The target is a DUF4376 domain-containing protein.

Target sequence: MSNIDMSLVITAEDKAAEARAAKLAQITVERDRRISGGFTFEGVEYQTRPEDLENMAGAATSALEAIVNGALPGDLRWDDPNVDFAWIAADNSLTPMDAQTTLAMGKAAKRHKQLHIFTARQMKNLAVLPDDFTDDAHWPA

Starting minibinder: ELEVTLSSDKLEQLAWAIKNGDEEFLLEILEAAARGEVKDDVNFFGPPVEVSVEAAREAFREANS

The predicted pose of the binder on its target:
Amino acid sequence: MSNIDMSLVITAEDKAAEARAAKLAQITVERDRRISGGFTFEGVEYQTRPEDLENMAGAATSALEAIVNGALPGDLRWDDPNVDFAWIAADNSLTPMDAQTTLAMGKAAKRHKQLHIFTARQMKNLAVLPDDFTDDAHWPA
Amino acid sequence: ELEVTLSSDKLEQLAWAIKNGDEEFLLEILEAAARGEVKDDVNFFGPPVEVSVEAAREAFREANS
């Protein structure tokens, strides 16, 4: 029969807490990398850097205003009556967008961000954090 | 100071924290708003809303008691 060395137990608990804290931070970094790494909307990949997400939100707001003011599906001139509206995809191609599609893309971009935030929170709440947290299987598409 | 301003994204995150019983996340959201941090919050749809901190915490307790 041996006595448990409480200093060893406390030290092991301290190391486990430090390892957990480090992995929690790494999960946040992975979440942010994926949020800013682009997303696919209607078969086309778009950039989602913070400034892109801001621009998508602003465009969606303008699109909603245009729809309320009578912009119809297929109308590419909803933003500027002299210029067809288009978004630049990740491969630098242009995607023409009416107001309805622009609004839908902005909502999808918001969803992309929020789903990653929620996925990370669920992961961080696990008693044992997965060592393979960078595996695509853990994250939204 | 019992009210904070939340963007629509943060309001959704608050609702998620309440639904999932994630008090740490709830407090993080409320404390960041109280400090006036706006980084990820600028990406929202619709006007920001005022939220009572006490009401949010009570809603959390009711949902998770």

All structures here, and all gains, losses and ties in binding, are estimated by computation rather than measured.

The binder's D9, in helix 1, forms salt bridges with the target's K110 and K113 and a backbone hydrogen bond to Q114. Does D9->Q improve, impair or maintain binding?

It likely impairs it severely, and no reliable complex emerges. Glutamine is polar but neutral, so the loss of a negative charge beside the lysines is the probable cause.

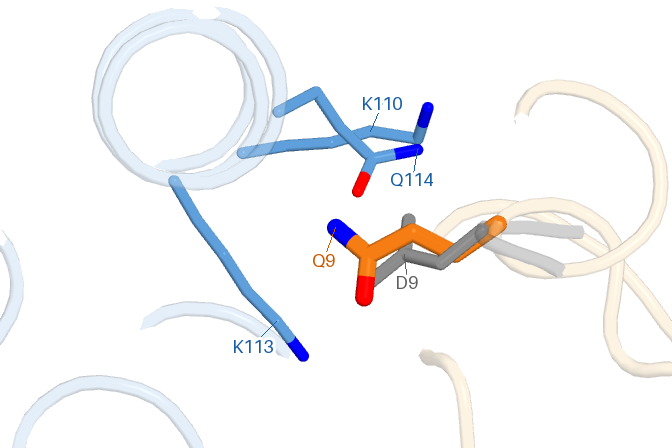
D9->Q on the earlier design's pose, with the old side chain gray, the new one orange and target residues K110, K113 and Q114 blue. These views use one predicted model apiece and draw its polar contacts as dashes; the discussion ignores those that don't recur across predictions.

The binder's E62, in helix 3, has no steady contact with the target. Is the E62->A variant at least as good as the best design so far?

Yes, it is predicted to surpass it, and the mutation is kept. Alanine makes no contact either. It may help by stabilizing the helix, but the interface offers no explanation.

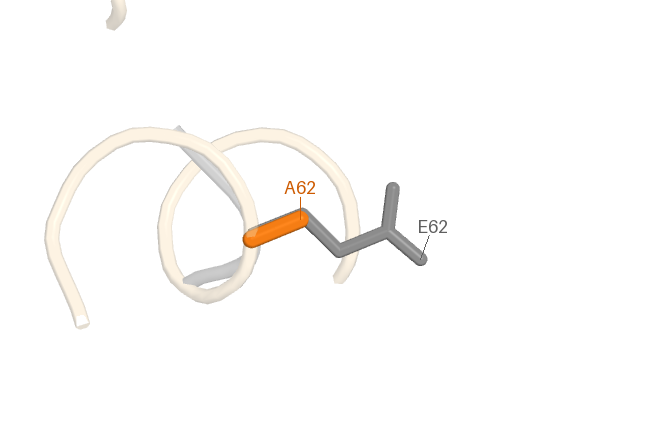
E62->A, with no target residue near enough to draw.

E28, in the binder's helix 2, only grazes the target's R121. Will the target be bound less tightly after E28->Q?

Yes, much less tightly by prediction, with no dependable pose. So faint a contact hardly explains this, though the acid may attract R121 from a distance.

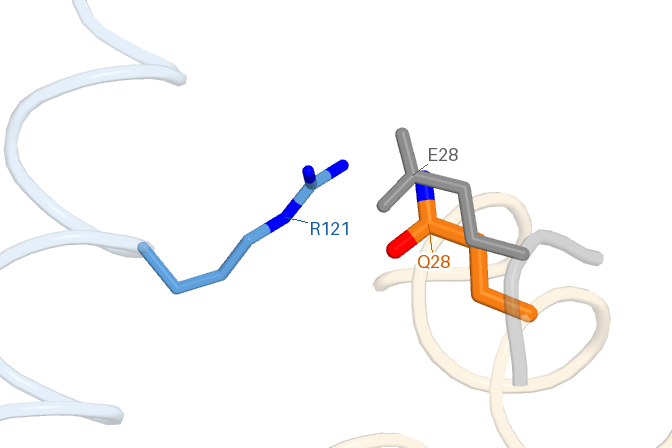
E28->Q beside the target's R121.

The binder's loop residue D22 forms a salt bridge with the target's R121 and a hydrogen bond to N125. What comes of D22->W?

A large reduction in predicted binding. The variant cannot be placed with confidence, plausibly because a bulky, uncharged ring cannot replace a small acid that pairs with arginine.

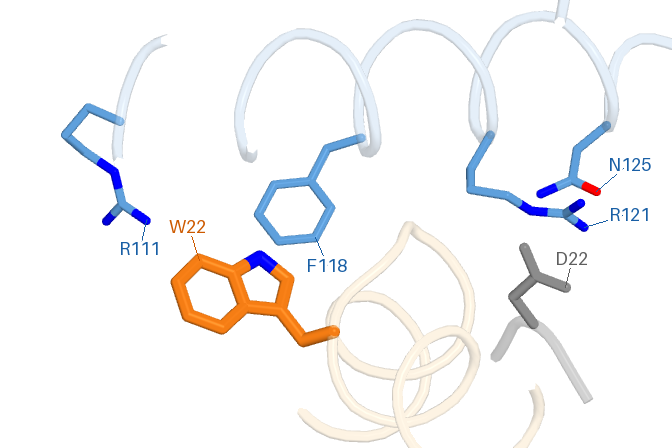
D22->W on the earlier design's pose, near the target's R111, F118, R121 and N125.

V42 lies in a binder loop and, in the best design so far, makes no consistent target contact. Does V42->P give a stronger binder, a weaker one or no change?

A much stronger binder is predicted, and the mutation carries forward. P42 rests against the target's L53. The binder's F44 gains contact with A109, F45 with L103, and S8 hydrogen-bonds to K110, while Q13 stops packing against Q114. Proline restricts the backbone and may hold the loop in a shape that suits this surface.

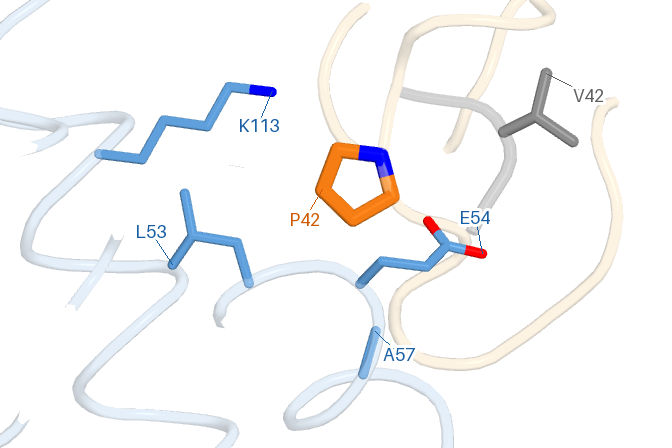
V42->P, with the old binder laid onto the new pose, near the target's L53, E54, A57 and K113.

P47, further along the binder's loop, has no lasting hold on the target. Should I expect P47->E to boost binding?

No, expect little change, and the best design so far stays. E47 finds no partner, although the binder's F45 picks up the target's G106. Proline's rigidity seems dispensable here.

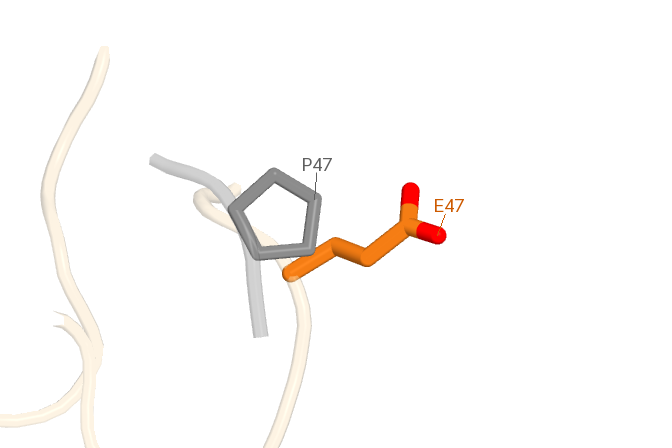
P47->E, with no target residue within drawing range.

This step combines L11->Q and A15->D in the binder's helix 1 with F44->V and P47->E in its loop. Of the old residues, only F44 touches the target, at A57, G106, A109 and K110. Is binding improved, impaired or maintained?

It is likely improved, and all four mutations are kept. V44 lies against the target's A60, T61 and L64, while the other three still make no steady contact. The binder's P42 moves from L53 to A57 and F45 gains G106, but S8 loses its bond to K110 and E12 its packing on Q114. A smaller side chain may let the loop settle differently, though this step cannot credit any one mutation.

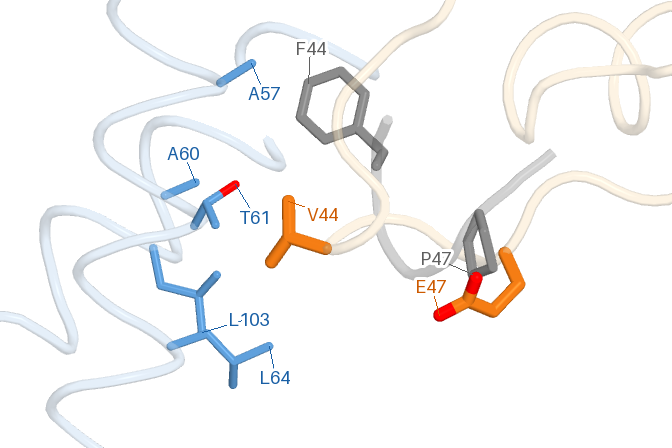
F44->V and P47->E, with the old binder laid onto the new pose, near the target's A57, A60, T61, L64 and L103.

The binder's E28 still just brushes the target's R121. Does E28->Y at least match the best design so far?

No, it is predicted to fall far short, without a trustworthy pose. Both glutamine and tyrosine do badly here, which points to their shared lack of charge more than to size.

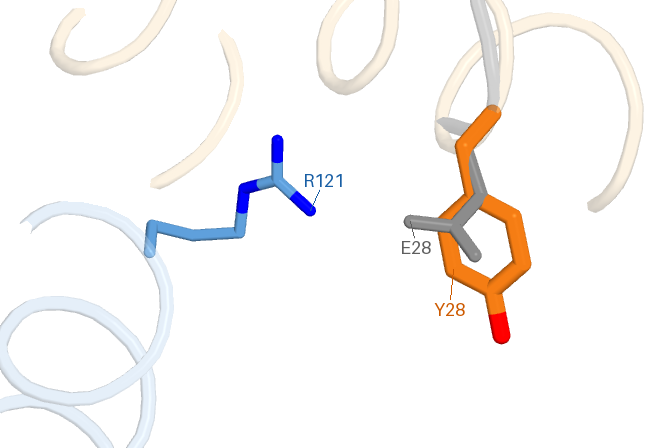
E28->Y on the earlier design's pose, beside the target's R121.

The binder's D9 now forms a salt bridge with the target's K110, and both packs against Q114 and makes a backbone hydrogen bond to it. Will D9->E loosen binding?

No, binding is modelled as about equally tight, and D9 stays. E9 keeps the Q114 contacts but pairs with K113 instead. The binder's E12 loses its salt bridge to K110, while S8 bonds to that lysine and Q13 packs against Q114. Set beside the glutamine result, this suggests that charge matters more than length.

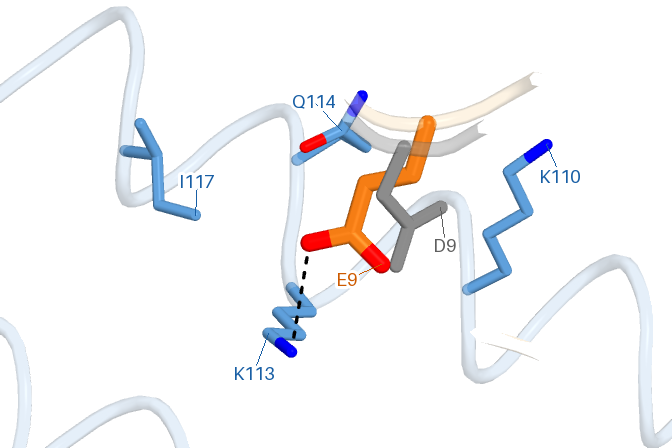
D9->E among the target's K110, K113, Q114 and I117.

K39, in the binder's loop, has no stable target contact. What is the outcome of K39->G?

A predicted improvement, which becomes the best design so far. Glycine touches nothing, but its neighbors engage: D40 forms a salt bridge with the target's K113, and D41 lies against K110. The binder's S8 also bonds to K110, while D9 and E12 give up their salt bridges to it and D9 stops packing on Q114. Glycine may let the loop turn its acids toward the lysines, and removing a positive charge could ease repulsion.

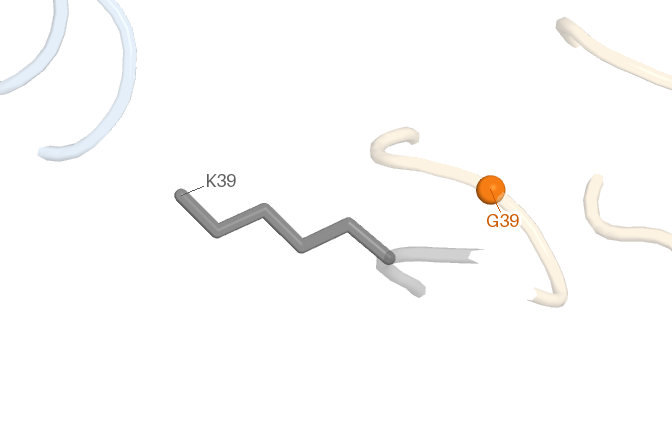
K39->G, with the old binder laid onto the new pose and no target residue close enough to show.

This step makes W16->Y, D22->T, D41->Q and F45->L together in the binder. On the target, W16 rests on F118, R121 and Q122, D22 bonds to R121 and N125, D41 forms a salt bridge with K110, and F45 lies against A60, G106, K107 and K110. Is the result stronger, weaker or unchanged?

Far weaker, according to the prediction, with no convincing complex. Two acids vanish and two large hydrophobic side chains shrink at once, so the blame cannot be assigned to any one of them.

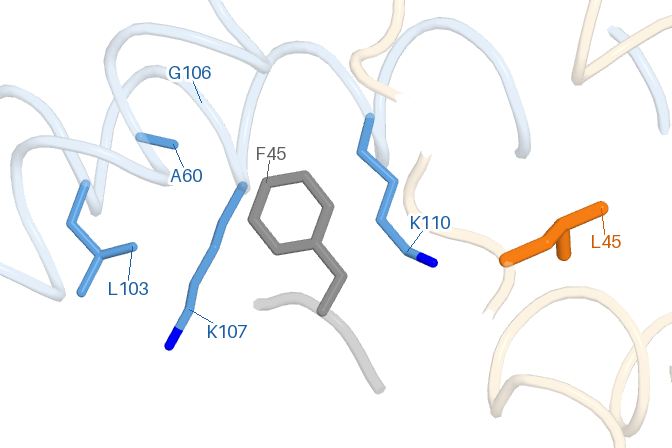
F45->L on the earlier design's pose, among the target's A60, L103, G106, K107 and K110.

The binder's V44 sits against the target's T61 and L64. Should I expect a boost from V44->F?

No, expect a steep decline. The restored phenylalanine contacts the target's A57, A60 and G106 instead, and the binder's F45 loses A60. The ring probably competes with its neighbor for space. This step isolates position 44 and favors valine, at least in the present loop.

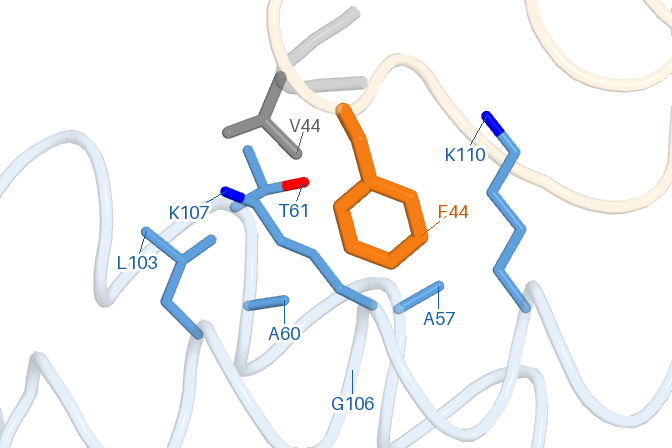
V44->F near the target's A57, A60, T61, L103, G106, K107 and K110.

Q13, in the binder's helix 1, hydrogen-bonds to the target's Q114 and leans on F118. Does Q13->L improve, impair or maintain binding?

It likely impairs it greatly, leaving the pose uncertain. Leucine might pack against F118, but its side chain cannot hydrogen-bond, which suggests that the polar link to Q114 is important.

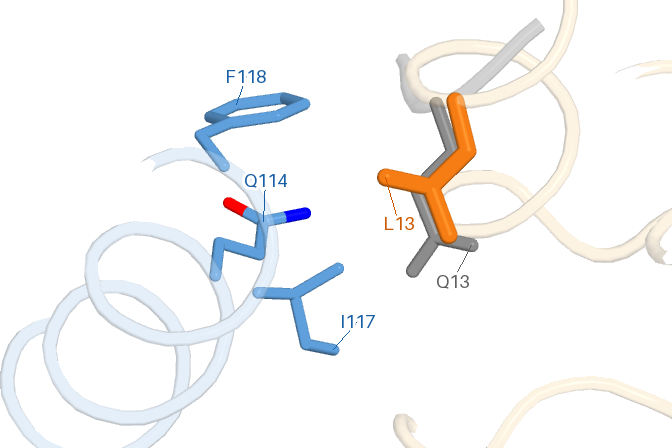
Q13->L beside the target's Q114, I117 and F118.

The binder's S8, in helix 1, hydrogen-bonds to the target's K110. Does S8->D hold its own against the best design so far?

No, it falls short in the prediction. D8 does form a salt bridge with K110, but the binder's D41 loses that lysine and D40 loses K113. The new acid seems to compete with the loop, so the added salt bridge costs more than it brings.

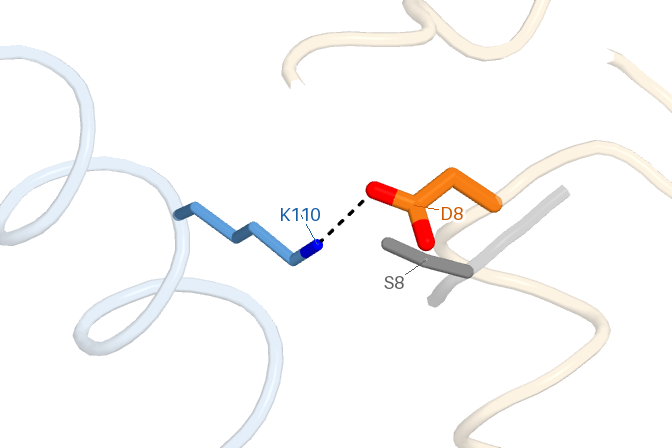
S8->D beside the target's K110.

The binder's D41 packs against the target's K110 and forms a salt bridge with it. Will the target be held less tightly after D41->Q alone?

Yes, weaker binding is predicted. Q41 makes no steady contact, and the binder's D40 lets go of K113. New packing of V44 on A60 and F45 on A57 apparently does not compensate. The charge at 41 may anchor this stretch of loop.

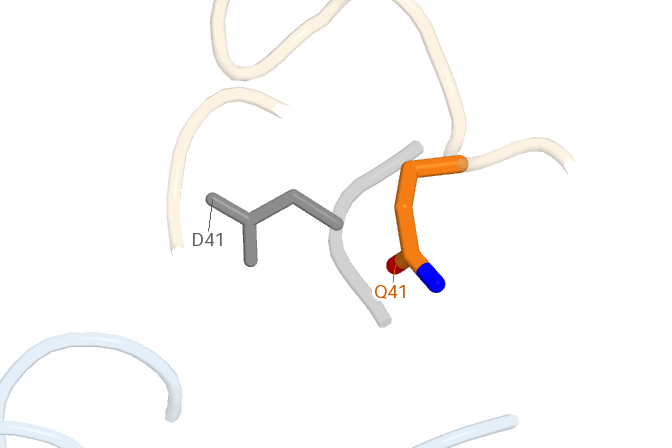
D41->Q, with the old binder laid onto the new pose and no target residue near enough to appear.

Next door, the binder's D40 forms a salt bridge with the target's K113. What does D40->Q do to binding?

It brings a large computed reduction. Q40 still reaches K113, but with a neutral hydrogen bond. Since the partner is retained, the missing charge attraction is the likely cause.

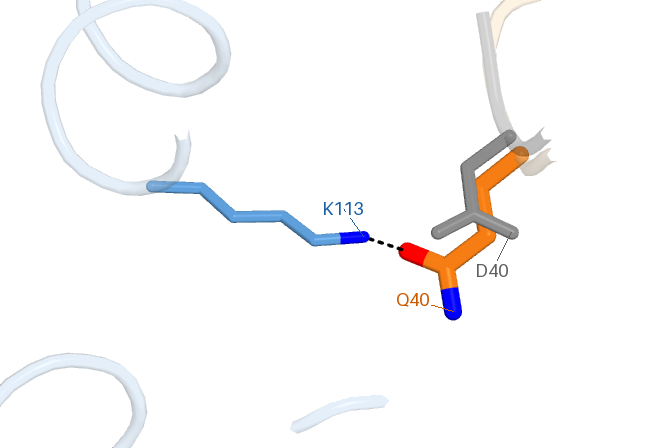
D40->Q beside the target's K113.

The binder's V44 touches the target's T61 and L64. Would V44->T be sorted as stronger, weaker or no change?

Weaker, as modelled. T44 hydrogen-bonds to the backbone of the target's A57 and packs against A60 and T61, but L64 is lost, as is the packing of the binder's D41 on K110. Threonine is close to valine in shape, so the spot appears to prefer a nonpolar side chain as well as a small one.

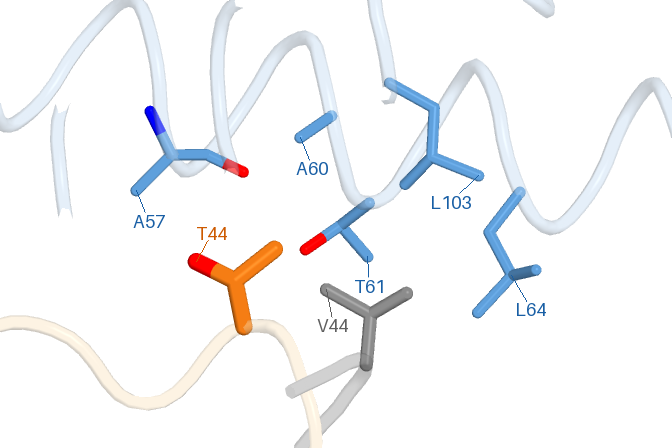
V44->T among the target's A57, A60, T61, L64 and L103.

The binder's D22 still pairs with the target's R121 and hydrogen-bonds to N125. Should I expect D22->Q to strengthen binding?

No, expect a sharp drop, with no reliable pose. Glutamine can hydrogen-bond and is much smaller than tryptophan, yet it too fares badly. Losing the salt bridge to R121 would account for both results.

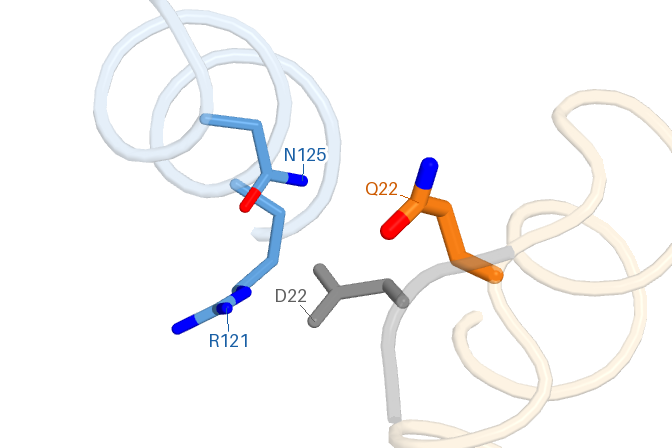
D22->Q on the earlier design's pose, beside the target's R121 and N125.

E24, in the binder's helix 2, makes only glancing contact with the target's R121. Is binding improved, impaired or maintained by E24->Y?

It is likely impaired by a wide margin. Y24 grazes R121 just as lightly, so the contacts do not explain the drop. As at position 28, negative charge near the arginine may count even without a salt bridge.

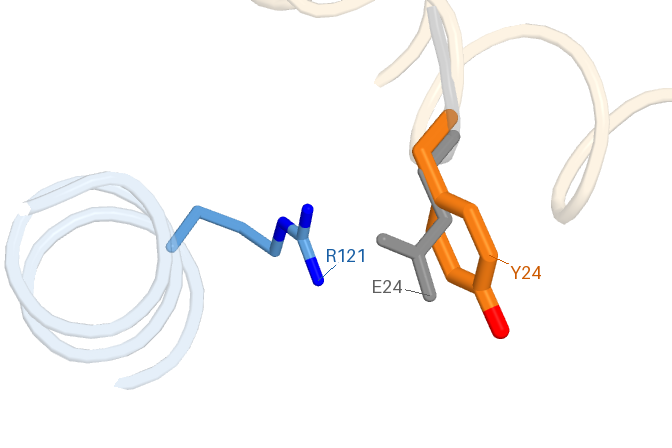
E24->Y near the target's R121.

The best design overall is the one reached with K39->G, which also carries L11->Q, A15->D, V42->P, F44->V, P47->E and E62->A. It is predicted to bind far better than the starting design, with a confidently modelled interface.

Final sequence: ELEVTLSSDKQEQLDWAIKNGDEEFLLEILEAAARGEVGDDPNVFGEPVEVSVEAAREAFRAANS

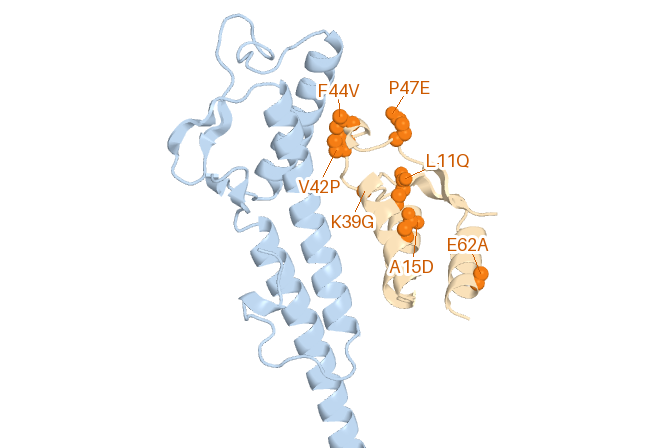
The whole final complex, with the target pale blue, the binder pale orange and the side chains that differ from the start as orange spheres.

So what does this target want from a binder?

The predictions favor well-placed acids facing its lysines and arginines. The binder's D22 pairs with R121, D40 with K113, D41 with K110 and E12 with R111. They also favor an acid of either length at position 9, and glutamates at 24 and 28 despite their slight contact.

In the binder's helix 1, they favor a neutral hydrogen-bonding serine at 8 for the target's K110 and a glutamine at 13 for Q114. The binder's W16, F25 and F45 supply aromatic packing, W16 around F118, R121 and Q122, F25 on I117 and R121, and F45 on A60, G106, K107 and K110, although none is tested alone. In the loop, the favored residues are glycine at 39, proline at 42 and a small nonpolar valine at 44, facing the target's T61 and L64.

The predictions argue against neutralizing the acids at 9, 22, 24, 28, 40 or 41, adding a competing acid at 8, giving up the hydrogen bond at 13, or making position 44 bulky or polar.